The target was a C_GCAxxG_C_C family protein from a Chloroflexota bacterium.

Target sequence: MIAGGDHYLNPIPEVLVKASCPLGGGIGGCREDVCGLVTGGILIMGAIWGRTSPDEDDKPLYELARRFRQYFIDRFDTSVCDPIRKSFPESEKPCAPLVEDATRLLITMIEEAAQDEPFRSKKK

Starting binder sequence: SDLREDFQELVDEYDFSPSVVEALERLLERALSPENPDDKKAVIGAAVFLLMALEFLDDDDDDREAREAAKEFLRRLIRYVEEN

Folding the sequences together gives this model.
Amino acid sequence: MIAGGDHYLNPIPEVLVKASCPLGGGIGGCREDVCGLVTGGILIMGAIWGRTSPDEDDKPLYELARRFRQYFIDRFDTSVCDPIRKSFPESEKPCAPLVEDATRLLITMIEEAAQDEPFRSKKK
Amino acid sequence: SDLREDFQELVDEYDFSPSVVEALERLLERALSPENPDDKKAVIGAAVFLLMALEFLDDDDDDREAREAAKEFLRRLIRYVEEN
């Protein structure tokens, strides 16, 4: 509780970056599992709205996470690292073009979720 | 030095892919000119997401210095948003 005392995400961003590290390369670099952008974006949603009490309803957060994941499914027919990586031309680093699109989507989803129940009421 | 100058120096010094440049620029624009009070969480969250994504792109050793510079810029951006 001492770190991050009276503001959200401030010293927490470093902890999140560290915690996300093993998600890279489709979980530990194996490339056979979920893309790190998918799991990383969902981790960010959890950092903002994750429950800290068993009395809180986590179904809305699950839905938000599924919608972020669904973007990758709609675009690539998969959320798995290796097929997504191979969908990009060899002239780019794997997944580099996806970084901008995923960032834009994440910003949009967070802003929209913040305007509606139940996430709007958590600002209090 | 201001964040816009820092961004320009970063992208002038290193050869980032266009998609990474666009992501950084979008965050910068949001950090400097938020459209509503709720943009703060989105900008900080997306900046942390980019820190993570740059780490995930680390399969080219020639770009290590560029990636560390971009991460340092993102840390400054996060601090700016928190303070303003």

All structures and effects on binding described here were computed, and none has been checked by experiment.

The first design, A42M+F49I+L57F, was predicted to fall far behind the starting binder. F49, on the binder's third helix, had filled a pocket lined by target L37, G40, G41, A102, T103 and L106. Binder A42 had lain against target I107, I110 and E111, and loop residue L57 against target A96 and V99. The variant could not be placed reliably on the target, so lost pocket filling and crowding by the larger side chains both remained possible causes.

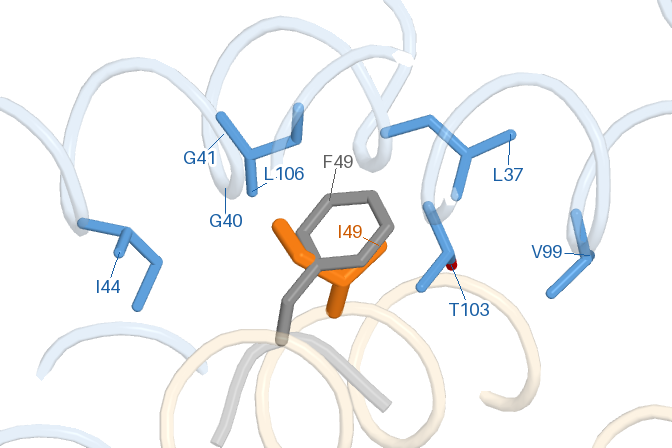
F49I among target L37, G40, G41, T103 and L106, with the old side chain in gray, the new one in orange and target residues in blue. Each close-up shows one of several predicted models, with close polar atoms joined by dashes; the text follows the consensus of the predictions, so the two can differ.

With S19T+F49T, the binder's modeled hold on the target loosened. T49 reached target T103, L106 and I107 but left the glycine side of the pocket, suggesting that threonine was too short to stand in for the ring. On the second helix, T19 lacked the contact that serine had made with target P97. The binder shifted, its E22 and A23 leaving target E100, and new hydrogen bonds from binder D38 to target S121 apparently did not compensate.

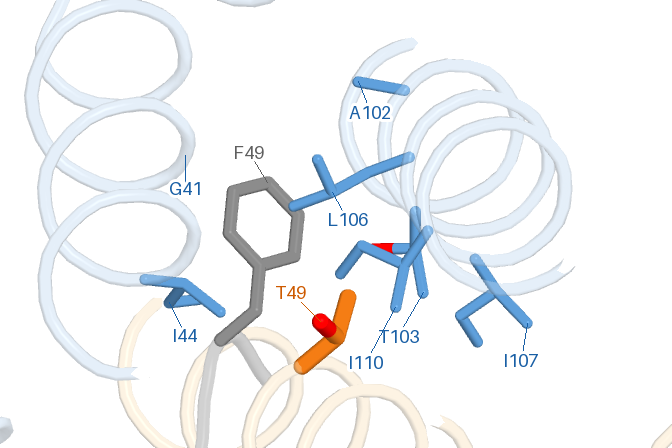
F49T with target G41, A102, T103, L106 and I107.

The R30A+K40F+L50V+E82I variant also performed worse in the prediction than the starting binder. Alanine at binder position 30 removed a salt bridge to target E111, and isoleucine at 82 removed a hydrogen bond to target N10. F40 found no stable partner, although V50 settled against target T103. Binder R26 also lost its salt bridge to target E100. The lost polar pairings offered a plausible explanation, though no single mutation could be blamed.

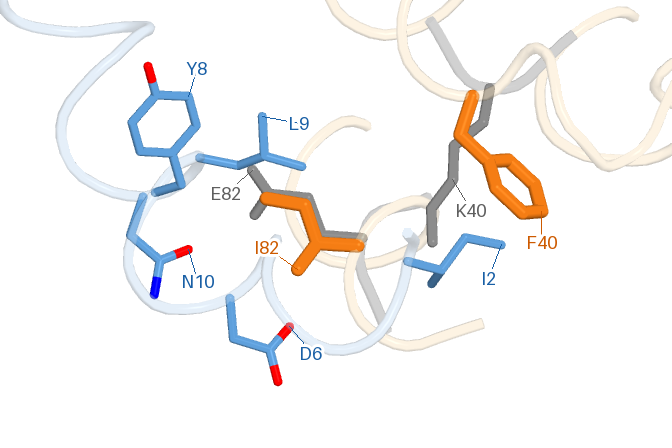
E82I and K40F with target I2, D6, Y8, L9 and N10.

R26E+D38S was expected to raise affinity for the target. On the binder's second helix, R26 had paired with target E100 while lying close to the like-charged target R104. Glutamate gave up the first interaction but turned the second into a salt bridge. Position 38 stayed at the margin, with serine only grazing target Q115, so the charge reversal seemed the likelier source of the gain. Both mutations were carried forward in what became the best design so far.

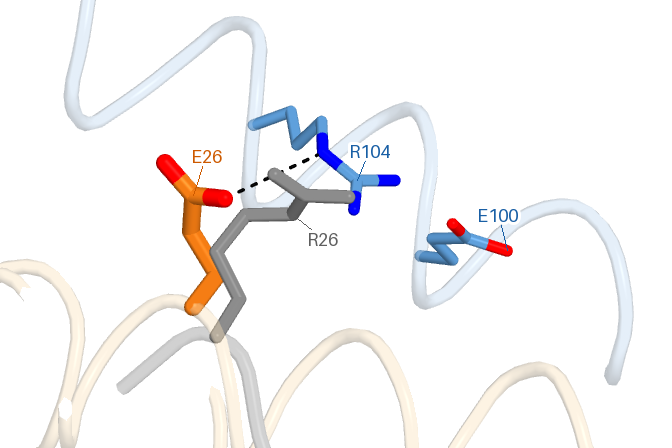
R26E with target E100 and R104.

In this background, D39S+D63L did not appreciably alter predicted binding. Serine at binder position 39 replaced a like-charge approach to target E111 with a hydrogen bond, while position 63, on the fourth helix, only brushed target K93 before and after. The contacts did not explain why this apparently favorable exchange brought no benefit, and neither mutation was kept.

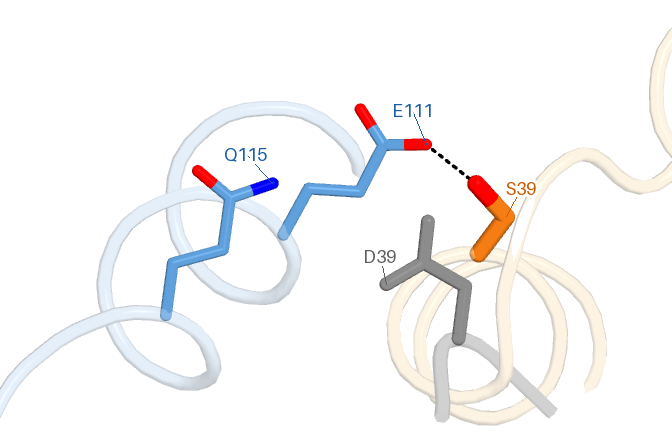
D39S with target E111 and Q115.

The computed effect of D39E+G45M was similarly neutral. Binder E39 preserved the negative charge near target E111. Methionine at 45, on the third helix, lay against target I44 and I48, where glycine had made almost no contact. There seemed to be room for a flexible side chain here, but the pair offered no net advantage and was set aside.

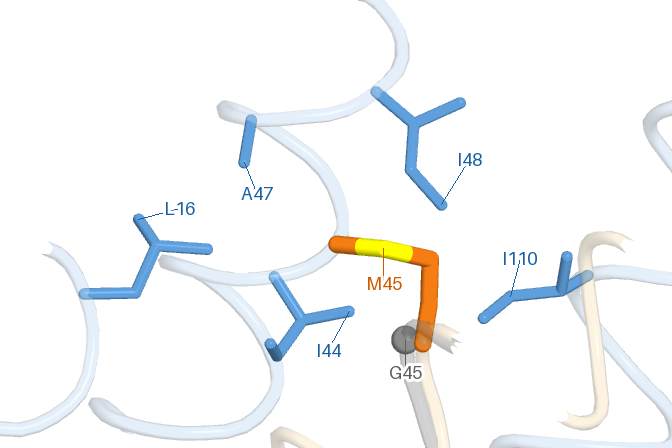
G45M with target L16, I44, A47, I48 and I110.

G45V+F49I came out far behind the best design so far in the prediction. No dependable bound arrangement emerged, so the new contacts could not be read. As in the first design, isoleucine had replaced the binder's pocket-filling ring, which made F49I a recurring suspect. Valine, branched close to the backbone, might also have fitted less easily beside target I44 than methionine had.

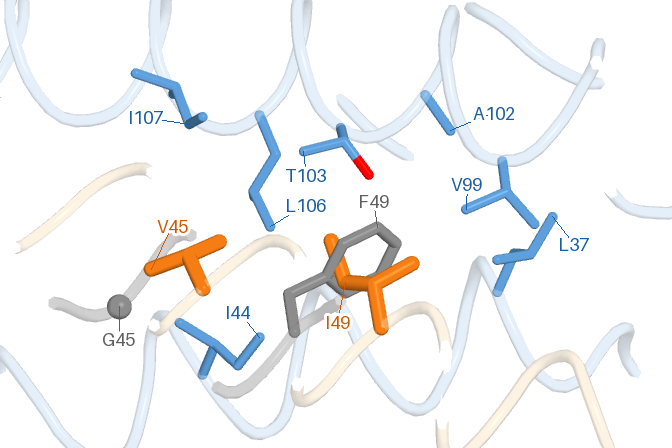
F49I and G45V with target L37, I44, T103, L106 and I107.

With K41E+V43M, the modeled grip on the target was essentially unchanged. Binder K41 had hydrogen-bonded to the backbone of the target's terminal K124, whereas glutamate merely skimmed target I48. Methionine at 43 made as little contact with target I107 as valine had. Elsewhere, binder S38 gained a hydrogen bond to target E111 and binder E22 lost a salt bridge to target R104. These changes may have offset one another, and the pair was not retained.

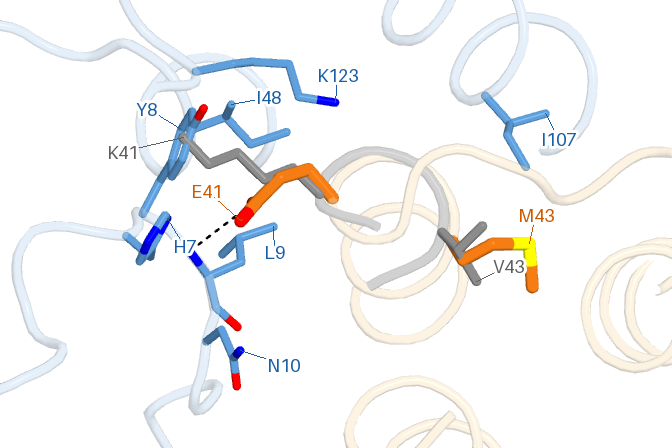
K41E and V43M with target Y8, L9, I48, I107 and K123.

Against the target, M52I+A53F+L57I was computed to perform worse than the best design so far. M52, on the binder's third helix, had extended among target L16, S20, G40, L43 and I44, but isoleucine reached only V17 and S20. F53 added target L37 to the existing contact with V99, while I57 made no lasting contact. The long, unbranched methionine probably entered a recess that isoleucine could not fill.

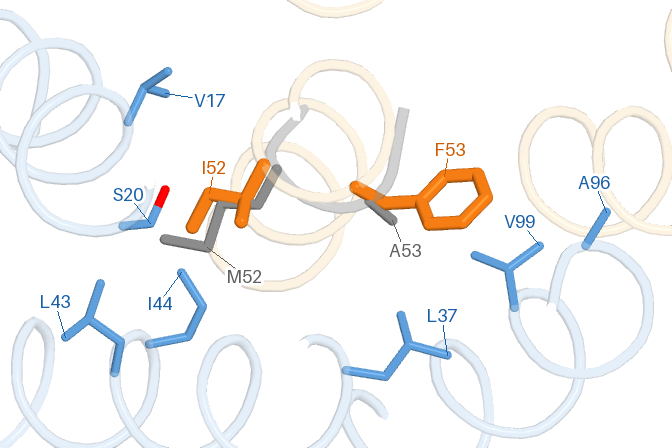
M52I and A53F with target V17, S20, L37, L43, I44 and V99.

V48L+F49V+F56Y+L57R was expected to lower affinity sharply. The mutations disturbed much of the binder's hydrophobic face at once: V48 had rested on target P13, L16 and I44, F49 in its pocket, and F56 against target S20, L23, G24 and G36. L57 had been only marginally engaged. The modeled complex was too uncertain to interpret, although the result was consistent with a need for the ring at 49.

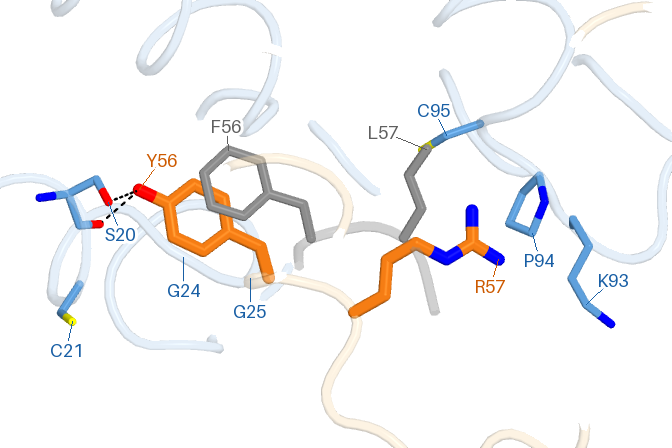
F56Y and L57R with target S20, C21, G24, K93 and P94.

A23S+E26Q+F49I greatly reduced predicted binding and likewise gave no trustworthy placement. Serine added polarity where binder A23 had met target T103, and glutamine removed the charge with which binder E26 had paired with target R104. F49I had now accompanied a large loss with different partners each time, which strengthened the case against it without isolating its effect.

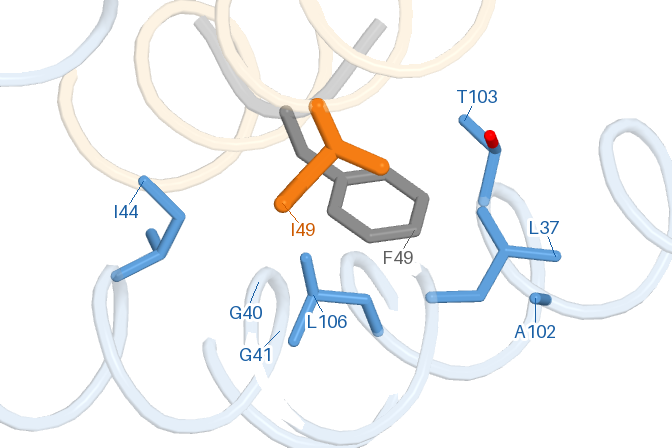
F49I with target L37, G40, G41, A102, T103 and L106.

The predicted effect of R30G+A46Y on target engagement was also a steep decline. Binder R30 had lain across target I107 and paired with E111, and binder A46 had sat against the same isoleucine. The binding geometry of the variant remained unresolved. Tyrosine may have been too bulky for a space suited to alanine, while glycine removed the salt bridge and could have destabilized the second helix.

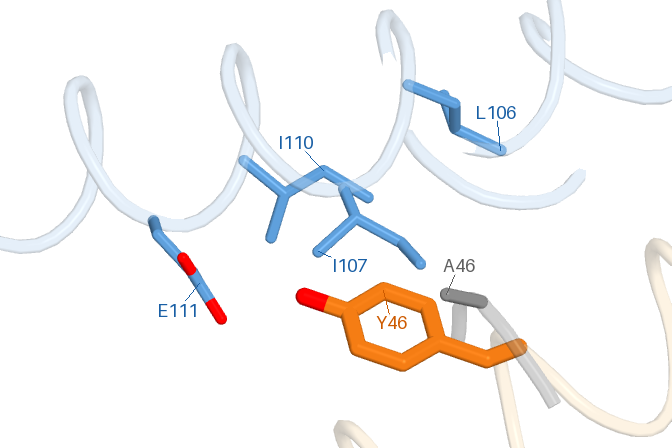
A46Y with target L106, I107, I110 and E111.

In the prediction, M52W+F56L finished behind the best design so far. Binder W52 hydrogen-bonded to target S20 and touched G36, L37 and G40, but missed L16, L43 and I44, which methionine had reached. L56 met only target L37, leaving the surface that phenylalanine had covered, and binder L51 lost target V17. As with isoleucine at 52, the recess appeared poorly filled, and new hydrogen bonds did not rescue the pair.

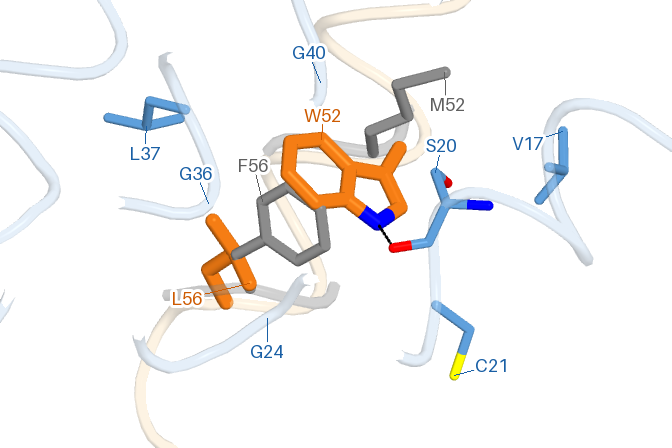
M52W and F56L with target V17, S20, G24, G36, L37 and G40.

With E22R+L27I+A53R+L57K, the modeled hold weakened. Binder R22 formed a salt bridge with target E100 in place of the one glutamate had made with R104, and I27 leaned on target T103. R53 put a charged side chain against the hydrophobic target L37 and V99, while K57 found no consistent partner. Binder V48 and F56 lost target P13 and S20, respectively, suggesting that the hydrophobic face had been disturbed.

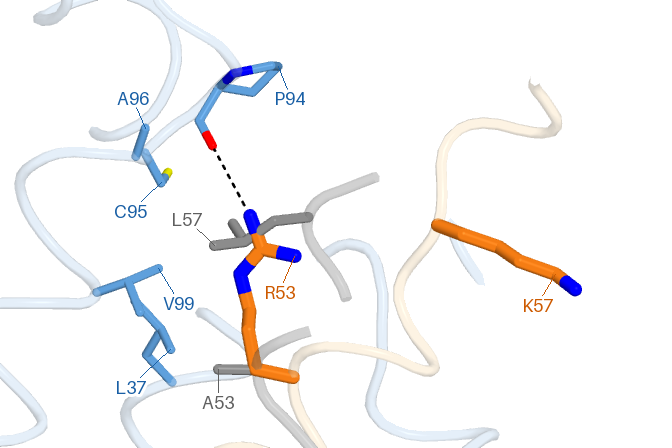
A53R and L57K with target L37, P94, A96 and V99.

The N36Y+A42V+F49L variant performed far worse, by the computed estimate, than the best design so far. Binder Y36, in a loop, engaged target Q115, and V42 added target I107 to its contacts. L49 stayed in the pocket and touched target I44, but no longer reached G41, A102 or T103. Binder M52 and F56 also lost contacts. Even leucine therefore seemed unable to span the pocket as a flat aromatic ring did.

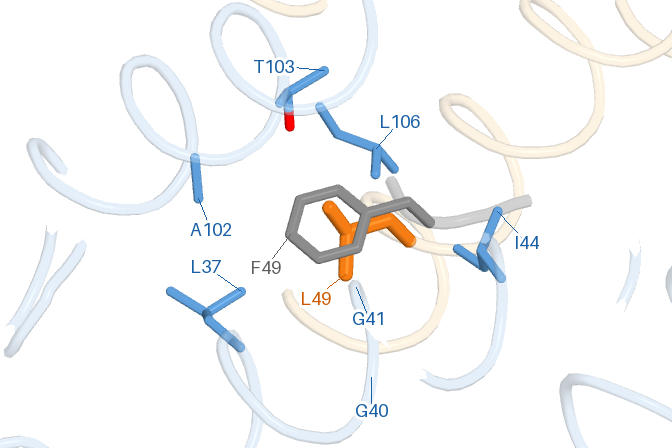
F49L with target L37, G40, G41, I44, A102, T103 and L106.

D12S+V20I+F49Y+E82L was expected to increase affinity. Binder Y49 preserved all the phenylalanine contacts, added target I44 and hydrogen-bonded to the backbone of target L37. On the second helix, I20 reached target V99, which the shorter valine had not. Positions 12 and 82 had no stable contact before or after. Keeping the ring while giving its hydroxyl a partner probably helped, although I20 could have shared the credit. This became the best design so far, with all four mutations retained.

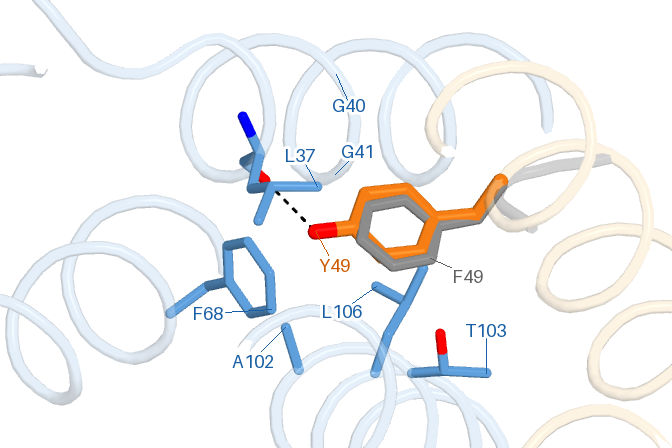
F49Y with target L37, G40, G41, F68, A102, T103 and L106.

Added to that design, E22S+P34A+K41I boosted predicted binding. Binder E22 had paired with target R104 at the cost of lying near the like-charged E100, whereas neutral serine hydrogen-bonded to both. I41 rested against target I48, which lysine had only grazed, and loop position 34 stayed out of contact. Relief of repulsion and added hydrophobic contact were both plausible contributors, and all three mutations were kept.

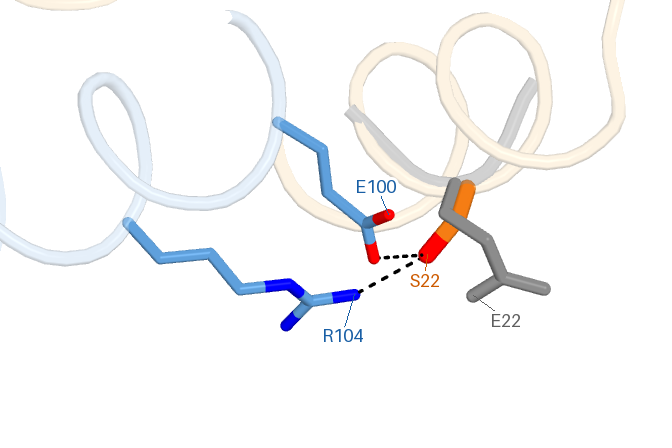
E22S with target E100 and R104.

The best design overall thus carried D12S+V20I+E22S+R26E+P34A+D38S+K41I+F49Y+E82L. Its interface was modeled with confidence, and it was predicted to bind far better than the starting binder.

Final binder sequence: SDLREDFQELVSEYDFSPSIVSALEELLERALSAENPSDKIAVIGAAVYLLMALEFLDDDDDDREAREAAKEFLRRLIRYVLEN

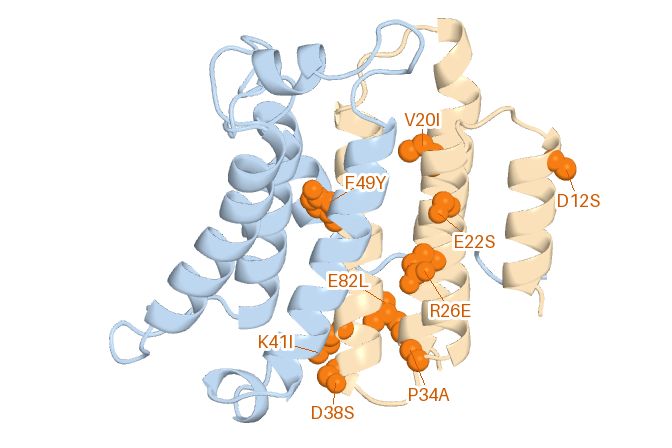
The final complex, with the target in pale blue, the binder in pale orange and side chains that differ from the start as orange spheres.

Taken together, the predictions favored an interface centered on the binder's third helix. Position 49 called for an aromatic ring in the pocket around target L37, G40, G41, T103 and L106, with tyrosine adding a backbone hydrogen bond. Methionine at 52 and phenylalanine at 56 covered the adjoining surface, supported by V48, L51 and I41, while alanines at 42, 46 and 53 allowed close approach. On the binder's second helix, the favored residues were isoleucine at 20 against target V99, neutral serine at 22 between target E100 and R104, glutamate at 26 facing R104, and arginine at 30 facing target E111.

The predictions argued most consistently against smaller, nonaromatic residues at binder position 49. Designs that replaced M52, F56 or L57, removed R30, or enlarged A42, A46 or A53 also fared worse, whereas those altering 39, 43 or 63 made little difference. Because mutations were always combined, these preferences remained inferences, but they pointed to a binder that fills the target's hydrophobic recesses by shape and matches the charges along their rim.